Side-chain changes in an antibody Fv against PRELID2

The target is human PRELI domain-containing protein 2 (PRELID2): MGVSVDVHQVYKYPFEQVVASFLRKYPNPMDKNVISVKIMEEKRDESTGVIYRKRIAICQNVVPEILRKSLSTLVILCWKKVSILKVPNIQLEEESWLNPRERNMAIRSHCLTWTQYASMKEESVFRESMENPNWTEFIQRGRISITGVGFLNCVLETFASTFLRQGAQKGIRIMEMLLKEQCGAPLAE

The starting Fv, numbered sequentially along each chain, is: VH: QVQLQESGAGLVKPSETLSLTCGVAGGSFSGYYWSWIRQPPGKGLEWIGEIYHSGSTSYNPSLKSRVTISVDTSKSQFSLKLSSVTAADTAVYYCARDESWYDLSGYFDYWGQGTLVTVSS VL: DIQMTQSPSILSASVGDRVTITCRASQSISSWLAWYQQKPGKAPTLVIYDASSLESGVPSRFSGTESGTEFTLTISSLQPDDFATYYCQQYDSYPLTFGQGTKLEIK

This is the structural model for those sequences.
Amino acid sequence: MGVSVDVHQVYKYPFEQVVASFLRKYPNPMDKNVISVKIMEEKRDESTGVIYRKRIAICQNVVPEILRKSLSTLVILCWKKVSILKVPNIQLEEESWLNPRERNMAIRSHCLTWTQYASMKEESVFRESMENPNWTEFIQRGRISITGVGFLNCVLETFASTFLRQGAQKGIRIMEMLLKEQCGAPLAE
Amino acid sequence: QVQLQESGAGLVKPSETLSLTCGVAGGSFSGYYWSWIRQPPGKGLEWIGEIYHSGSTSYNPSLKSRVTISVDTSKSQFSLKLSSVTAADTAVYYCARDESWYDLSGYFDYWGQGTLVTVSS
Amino acid sequence: DIQMTQSPSILSASVGDRVTITCRASQSISSWLAWYQQKPGKAPTLVIYDASSLESGVPSRFSGTESGTEFTLTISSLQPDDFATYYCQQYDSYPLTFGQGTKLEIK
Repeated sequence: MGVSVDVHQVYKYPFEQVVASFLRKYPNPMDKNVISVKIMEEKRDESTGVIYRKRIAICQNVVPEILRKSLSTLVILCWKKVSILKVPNIQLEEESWLNPRERNMAIRSHCLTWTQYASMKEESVFRESMENPNWTEFIQRGRISITGVGFLNCVLETFASTFLRQGAQKGIRIMEMLLKEQCGAPLAE
Repeated sequence: QVQLQESGAGLVKPSETLSLTCGVAGGSFSGYYWSWIRQPPGKGLEWIGEIYHSGSTSYNPSLKSRVTISVDTSKSQFSLKLSSVTAADTAVYYCARDESWYDLSGYFDYWGQGTLVTVSS
Repeated sequence: DIQMTQSPSILSASVGDRVTITCRASQSISSWLAWYQQKPGKAPTLVIYDASSLESGVPSRFSGTESGTEFTLTISSLQPDDFATYYCQQYDSYPLTFGQGTKLEIK
């Protein structure tokens, strides 16, 4: 059992600009939810030019605030009964494969926190658009599966799917703002 | 229960620098964007700029050449300096907390009471 | 800069009326719009965020809707406490901008 959220967006900017803006988003100390980021591994394949990176991010746990704003009594009761959700920080593992020659980047992330009760994974791809080489296609799939809280699993998964959709929408707007600030108006065909 | 309080001189002479401080109590200072917003008497609201606890700033382009926002996280305070003021800078100045998702500015869920700053010629 | 144009500038109404206030963005801002209420001599207070989400503690007679670049704040049955000036604000892109305000007065 689990829920997934799929997102597809085209940024009207070249691949290199989109990737540069994306990479500034995460090691940026201005991100209020990211406390620290440590590069655990980085490898470059000389034959292909692919750059692999593994990072661990420590993030502020925003679940308590999100649940506090919820009007659902069941979500609040689940929060009160599952004390492990109240940890102050969460850990995320991110792996990325940047291929400058083929102008694509694959990203996988998953949560290292709460693994006894939940699987939270995300896969993303940035690639040159087939319609216009000056545009970048973004495809993201987030998936959450909750176990170990009995009959409340489905309720928490349904709430989480709504939250993932809203987060993806805000993430897209963040990228568009960064691109406008750093790269100017979007490129038209 | 976040509380914000503006302080500073209420009267500033033309060509001088307007300086205000906002103290934040009752909540976490870190992890939020903090904004200055002004309202000329009888008129609407204008966003001046914002700052994050790291010191990173974004300013309204209309004011960018004259504005500096700074932060002192050890005191849970942030401040505004607006240089070379004229009568057009007379306004009520508000500090506000930016309820943001991720690292983007958003809407303002807590506001200070506001302080009137008059620029007299 | 994104211009936010509110209408009407002044709205006269009686207690119990249903009132609507509109705000139009000069370009698409998705749902990134907030509504504020401001009483004379006081700071603004948040009413609606994300175009239609009601802030905690705000009466359910307030609601927000959107259609394209047009956003509407509705008060279903006006109460004496609702006479104030209302502002919309976009947070799609910098600089953050507000509408010029709509004053809601007793008829």

None of these binders has been made or tested, so every structure and binding effect is a prediction.

Q: Is the interaction likely to be reinforced by changing heavy-chain His53 to Tyr in CDR-H2, with Ser100 to Trp and Trp101 to Tyr in CDR-H3?

A: No, predicted binding stays just as poor. Neither design settles into a reliable position on the target, so there are no contacts to compare. The starting Fv remains our template, the design on which changes are made.

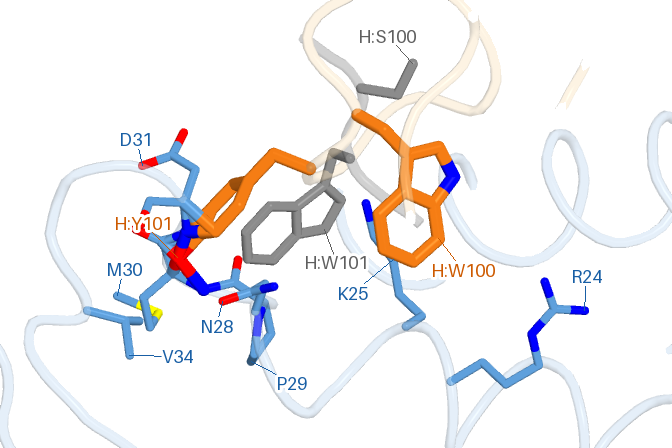
Heavy-chain Ser100 to Trp and Trp101 to Tyr near target Arg24, Asn28 and Met30, with the old binder overlaid on the new pose, old side chains gray, new ones orange and target residues blue. Each close-up shows one of several predicted models, with close polar atoms joined by dashes; the text goes by what most predictions agree on, which may be fewer bonds.

Q: Following heavy-chain His53 to Arg, Ser100 to Trp and Trp101 to Tyr, how does the binder compare with the template?

A: It is predicted to bind comparably poorly. A positive charge at position 53 defines the complex no better than an aromatic ring does, and the template stays.

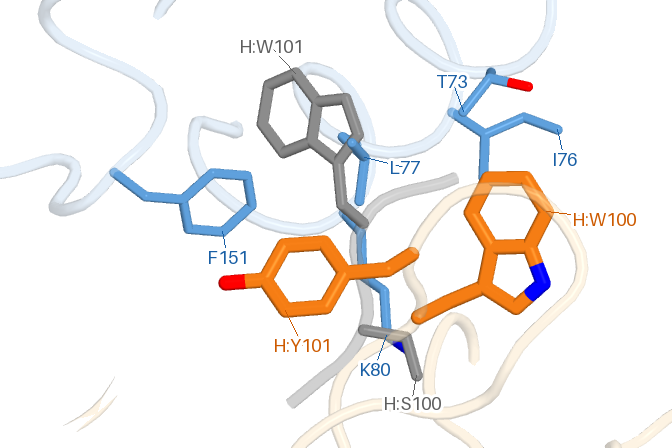
Heavy-chain Ser100 to Trp and Trp101 to Tyr near target Ile76, Leu77 and Phe151, with the old binder overlaid on the new pose.

Q: Is binding enhanced by heavy-chain Glu99 to Leu, Leu104 to Phe and Gly106 to Asp, all in CDR-H3?

A: No, the prediction is essentially unaltered. The Fv still finds no convincing site, which leaves us little to judge these side chains by.

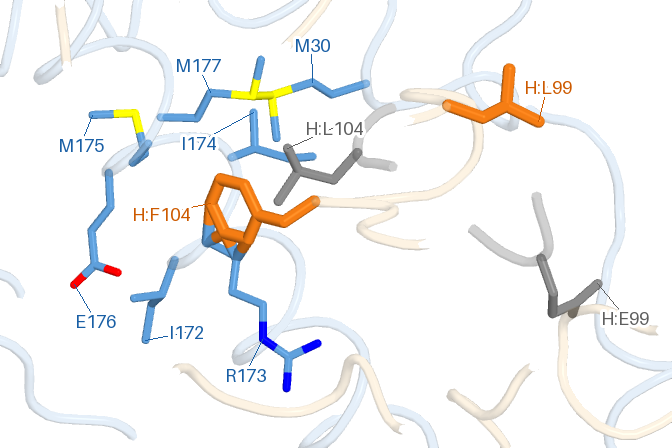
Heavy-chain Glu99 to Leu and Leu104 to Phe, with target Met30, Ile172 and Met175.

Q: Heavy-chain Ser56 to Tyr in CDR-H2, together with Ser100 to Trp: good idea or bad idea?

A: Good idea; predicted affinity rises greatly. The Fv now sits on the target's strands. Tyr56 lies against target His110, Thr115 and Ser119 and hydrogen-bonds to the backbone of Met120, while Trp100 rests against target Trp97, Ala106 and Arg108.

Both rings offer packing surface that serine lacks, and tyrosine carries its hydroxyl farther out. Trp100 also appears in the earlier unsuccessful variants, which points toward Tyr56, but neither change is tried alone. Both enter the template.

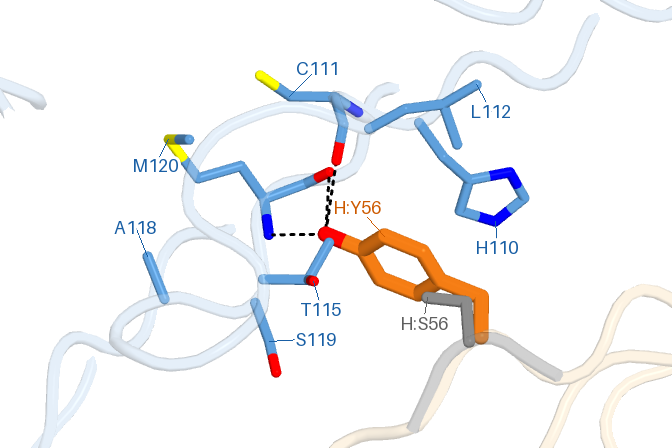
Heavy-chain Ser56 to Tyr near target His110, Thr115, Ser119 and Met120, with the old binder overlaid on the new pose.

Q: How do heavy-chain His53 to Lys and Trp101 to Tyr look for binding?

A: Poor; modelled binding deteriorates sharply. In the template, His53 hydrogen-bonds to target Glu95, and Trp101 leans on target Val50 and Trp97. The variant has no dependable placement. Lysine might seem a natural partner for glutamate, but its flexible chain may not reproduce histidine's geometry. We keep neither change.

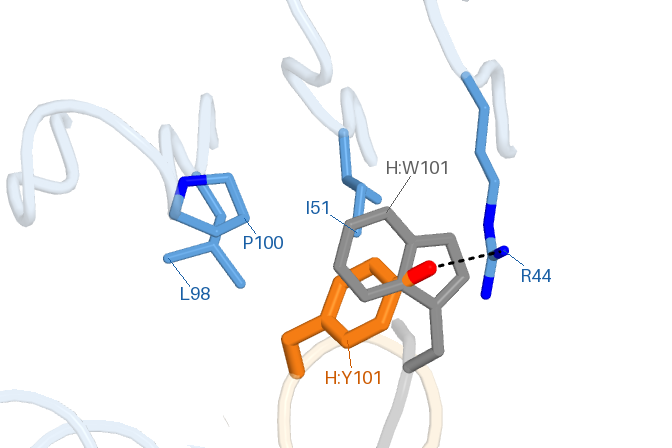
Heavy-chain Trp101 to Tyr near target Arg44, Ile51 and Leu98, with the old binder overlaid on the new pose.

Q: Is a variant with heavy-chain Ser54 to Arg, Tyr56 to Ser and Trp101 to Tyr worth synthesizing for tighter binding?

A: No, it is expected to bind far worse, and its position becomes uncertain. Ser54, in CDR-H2, only grazes target Glu93, whereas Tyr56 supplies both packing and a hydrogen bond. Losing that ring is a plausible cause, although the changes cannot be separated here.

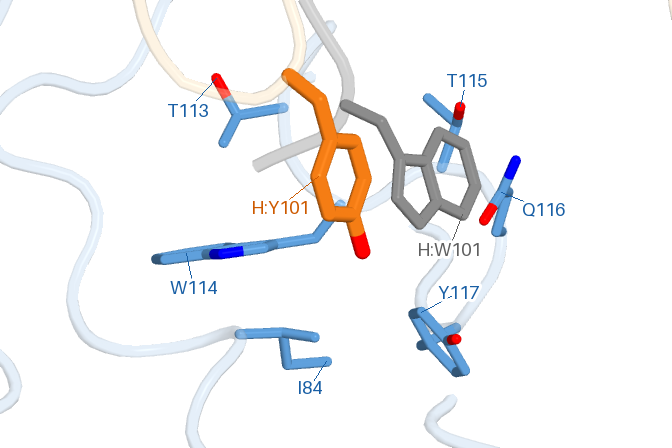
Heavy-chain Trp101 to Tyr near target Ile84, Trp114 and Tyr117, with the old binder overlaid on the new pose.

Q: Are heavy-chain Trp101 to Tyr and Tyr110 to Ile, both in CDR-H3, likely to reinforce the interaction?

A: No, they are predicted to undermine it. The smaller ring at 101 keeps target Trp97 but loses Val50, and heavy-chain position 110 makes no lasting contact either way. Elsewhere, heavy-chain Leu104 leaves target Arg141 and Ser105 loses its hydrogen bond to target Lys121, suggesting a shifted loop. Gains such as a hydrogen bond from heavy-chain Tyr52 to target Arg108 apparently do not compensate.

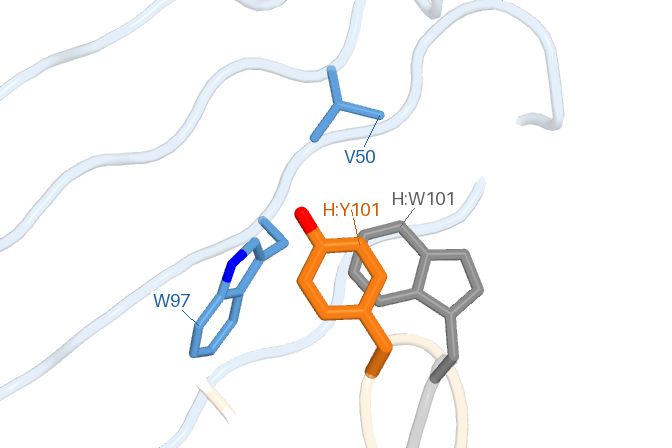
Heavy-chain Trp101 to Tyr, with target Val50 and Trp97.

Q: After heavy-chain Ser58 to Asp, Asp98 to Gly, Trp101 to Tyr and Leu104 to Phe, how does the binder compare?

A: It is computed to bind far worse than the template, with no well-defined complex. Beforehand, Ser58 in CDR-H2 hydrogen-bonds to target Ser119, and Leu104 nestles among target Glu123, Ser124, Ile139 and Arg141. Asp98 has no steady target partner, but glycine there might loosen CDR-H3. We cannot single out a culprit.

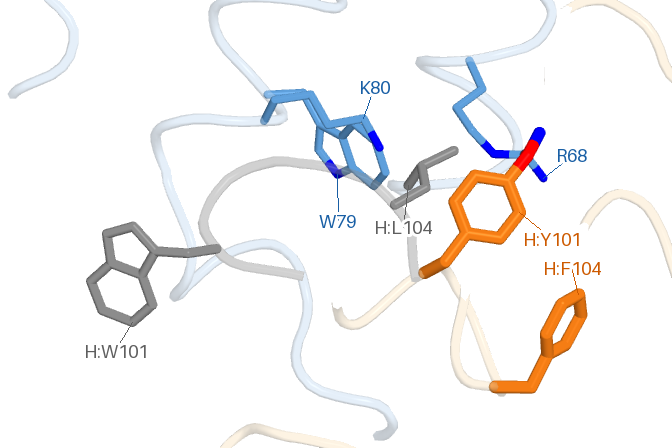
Heavy-chain Trp101 to Tyr and Leu104 to Phe near target Arg68, Trp79 and Lys80, with the old binder overlaid on the new pose.

Q: Is binding enhanced by just heavy-chain Tyr56 to Ser and Trp101 to Tyr?

A: No, predicted binding is greatly diminished, and the placement is again unreliable. The earlier collapse therefore does not require Arg54. Serine presumably cannot fill the space beside target His110 or reach the Met120 backbone. The template keeps Tyr56.

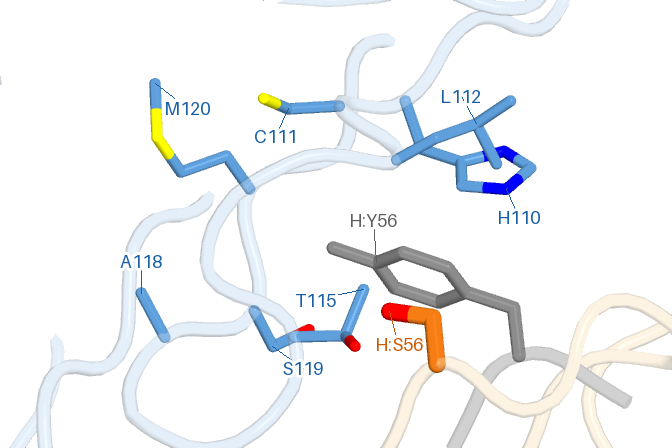
Heavy-chain Tyr56 to Ser, with target His110, Thr115, Ser119 and Met120.

Q: Heavy-chain Trp101 to Tyr and Gly106 to Asp, plus light-chain Asp50 to Lys in CDR-L2: good idea or bad?

A: Good idea; computed affinity rises. Gly106 merely brushes target Arg141 and Arg143, but Asp106 forms salt bridges with target Lys121 and Arg143. Tyr101 gives up the tryptophan's packing, and light-chain Lys50 brings a positive charge near target Arg127, where the aspartate had no steady contact.

Neither of those looks helpful, so the salt bridges are the likeliest explanation, though unproven. Asp106 does not rescue the earlier variant of the starting Fv, so context probably matters. All three changes join the template.

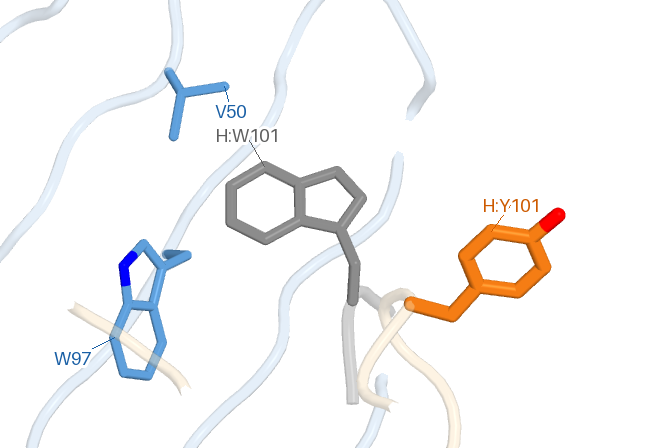
Heavy-chain Trp101 to Tyr, shown with target Val50 and Trp97.

Q: How do heavy-chain Tyr56 to Ser and Asp106 to Gly look, combined with light-chain Ser31 to Tyr in CDR-L1?

A: Probably poor; binding is predicted to deteriorate, with some doubt. Ser56 loses the tyrosine's packing and its hydrogen bonds to the backbone of target Cys111 and Met120, and Gly106 loses the salt bridges. Light-chain Tyr31 only skims target Ile139. New hydrogen bonds, from heavy-chain Ser58 to target Lys121 and heavy-chain Tyr101 to target Asn99, may soften the loss. The template stands.

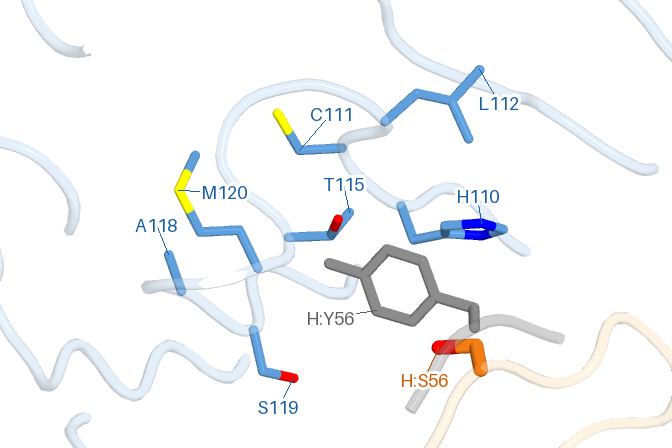
Heavy-chain Tyr56 to Ser, with target His110, Cys111, Leu112 and Met120.

Q: Is heavy-chain Leu104 to Phe alone worth synthesizing for tighter binding?

A: Yes, likely worth it, since predicted binding improves. In this template, leucine touches target Glu123 and Arg141. Phenylalanine keeps those and also reaches Ser124, Val125 and Ile139. Its broad ring seems to cover this partly hydrophobic patch well enough to outweigh the contacts that heavy-chain Ser105 and light-chain Tyr91 lose with target Arg141.

Here the credit belongs to a single change, one whose value is hidden in the earlier combinations. Phe104 enters the template.

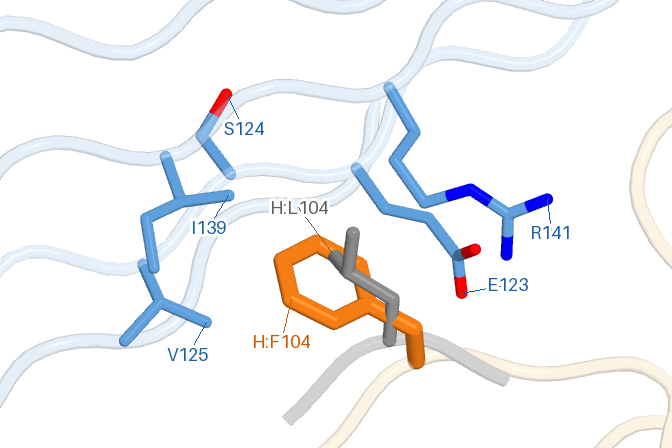
Heavy-chain Leu104 to Phe, with target Glu123, Ser124, Val125, Ile139 and Arg141.

Q: Is the interaction likely to be reinforced by heavy-chain Gly31 to Asp in CDR-H1 and Glu99 to Leu?

A: No, it is predicted to be severely undermined, leaving no trustworthy pose. The Gly31 backbone hydrogen-bonds to target Arg108, and adding a side chain may disturb that geometry despite the attractive charge. Glu99 has no lasting target contact, so contacts cannot explain any part it plays.

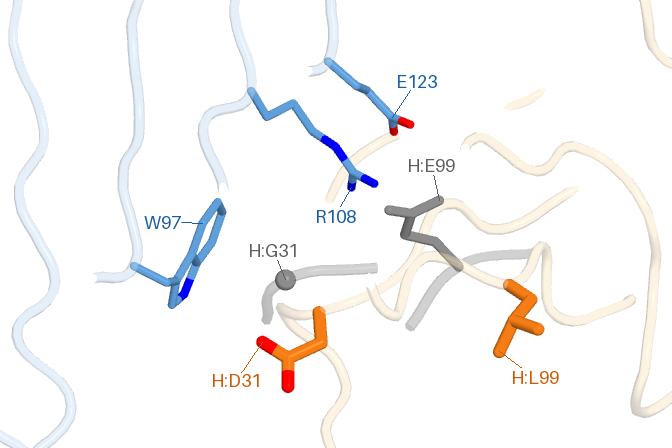
Heavy-chain Gly31 to Asp and Glu99 to Leu, with target Trp97, Arg108 and Glu123.

Q: Following light-chain Ser93 to Thr in CDR-L3, how does the binder compare with the template?

A: It is expected to bind comparably. Threonine retains a hydroxyl and the hydrogen bond to target Ser4, and adds packing against target Gly2. Light-chain Tyr94 loses its backbone hydrogen bond to that glycine, while heavy-chain Tyr101 gains contacts with target Asn99, Asn104 and Ala106. The exchanges appear to cancel, and Ser93 stays.

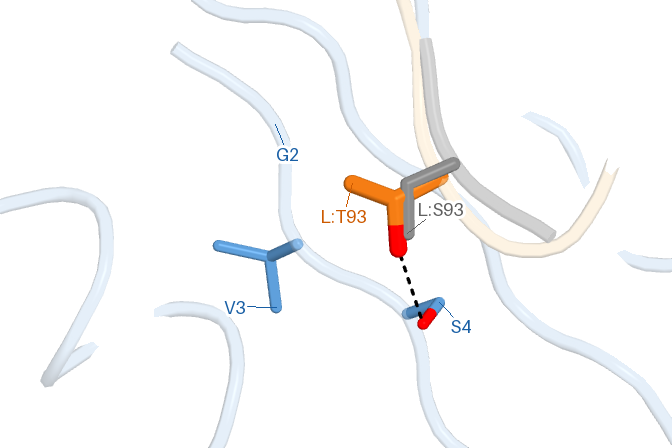
Light-chain Ser93 to Thr, with target Gly2, Val3 and Ser4.

Q: Is binding enhanced by heavy-chain Tyr33 to Ile in CDR-H1, Tyr52 to Glu in CDR-H2 and Tyr101 to His?

A: No, modelled binding is greatly diminished. Tyr33 spans target Arg108, His110 and Lys121 and hydrogen-bonds to His110, whereas isoleucine keeps only Arg108. Tyr52 lies across target Glu95, Arg108 and His110, hydrogen-bonding to Glu95 and Arg108. Glutamate trades all that for a salt bridge to target Lys121 and sits near the like-charged Glu95. Position 101 makes only glancing contact either way, so the losses at 33 and 52 probably matter most. The template is retained.

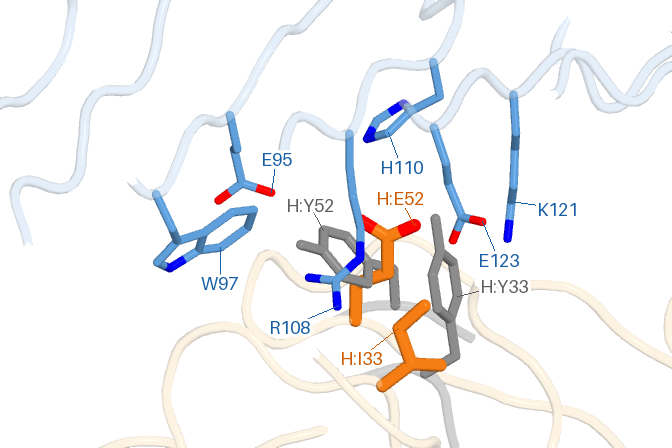
Heavy-chain Tyr33 to Ile and Tyr52 to Glu, with target Glu95, Arg108, His110 and Lys121.

The best design carries heavy-chain Ser56 to Tyr, Ser100 to Trp, Trp101 to Tyr, Leu104 to Phe and Gly106 to Asp, plus light-chain Asp50 to Lys. It has a confidently modelled interface and is predicted to bind far better than the starting Fv.

Its sequence is: VH: QVQLQESGAGLVKPSETLSLTCGVAGGSFSGYYWSWIRQPPGKGLEWIGEIYHSGYTSYNPSLKSRVTISVDTSKSQFSLKLSSVTAADTAVYYCARDEWYYDFSDYFDYWGQGTLVTVSS VL: DIQMTQSPSILSASVGDRVTITCRASQSISSWLAWYQQKPGKAPTLVIYKASSLESGVPSRFSGTESGTEFTLTISSLQPDDFATYYCQQYDSYPLTFGQGTKLEIK

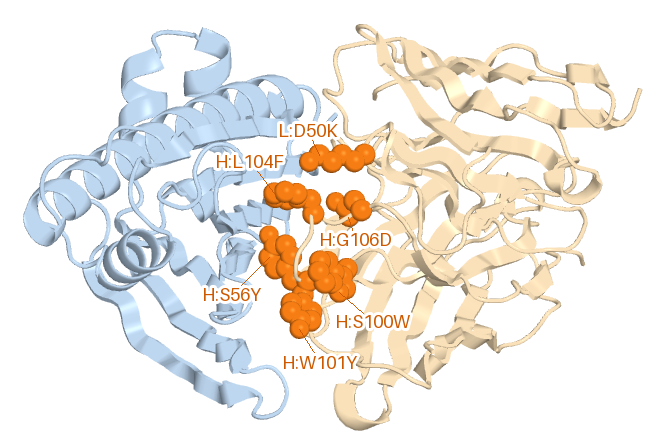
The final complex, with the target pale blue, the binder pale orange and side chains that differ from the start as orange spheres.

So what does this target want? The predictions favor aromatic side chains laid across its strands. Tyrosines at heavy-chain 33, 52 and 56 combine packing with hydrogen bonds around target His110. Heavy-chain Tyr102 covers target Val50 and Trp97, and phenylalanine at heavy-chain 104 reaches target Val125 and Ile139.

They also favor acidic and small polar partners for target Lys121 and Arg143, supplied between them by heavy-chain Glu50, Ser105 and Asp106. Light-chain Trp32 and residues 91 to 94 hold the target's N-terminal stretch and the region around Arg141 and Arg143, with serine or threonine serving about equally at 93.

The predictions disfavor variants that strip the rings from heavy-chain 33, 52 or 56. They also caution against adding charge at heavy-chain 31, 52, 53 or 58, where a hydrogen bond is already in place, although those changes are seen only in combination. Heavy-chain Trp100 and Tyr101 and light-chain Lys50 likewise arrive alongside other changes, so their presence in the best design does not show that the target needs them.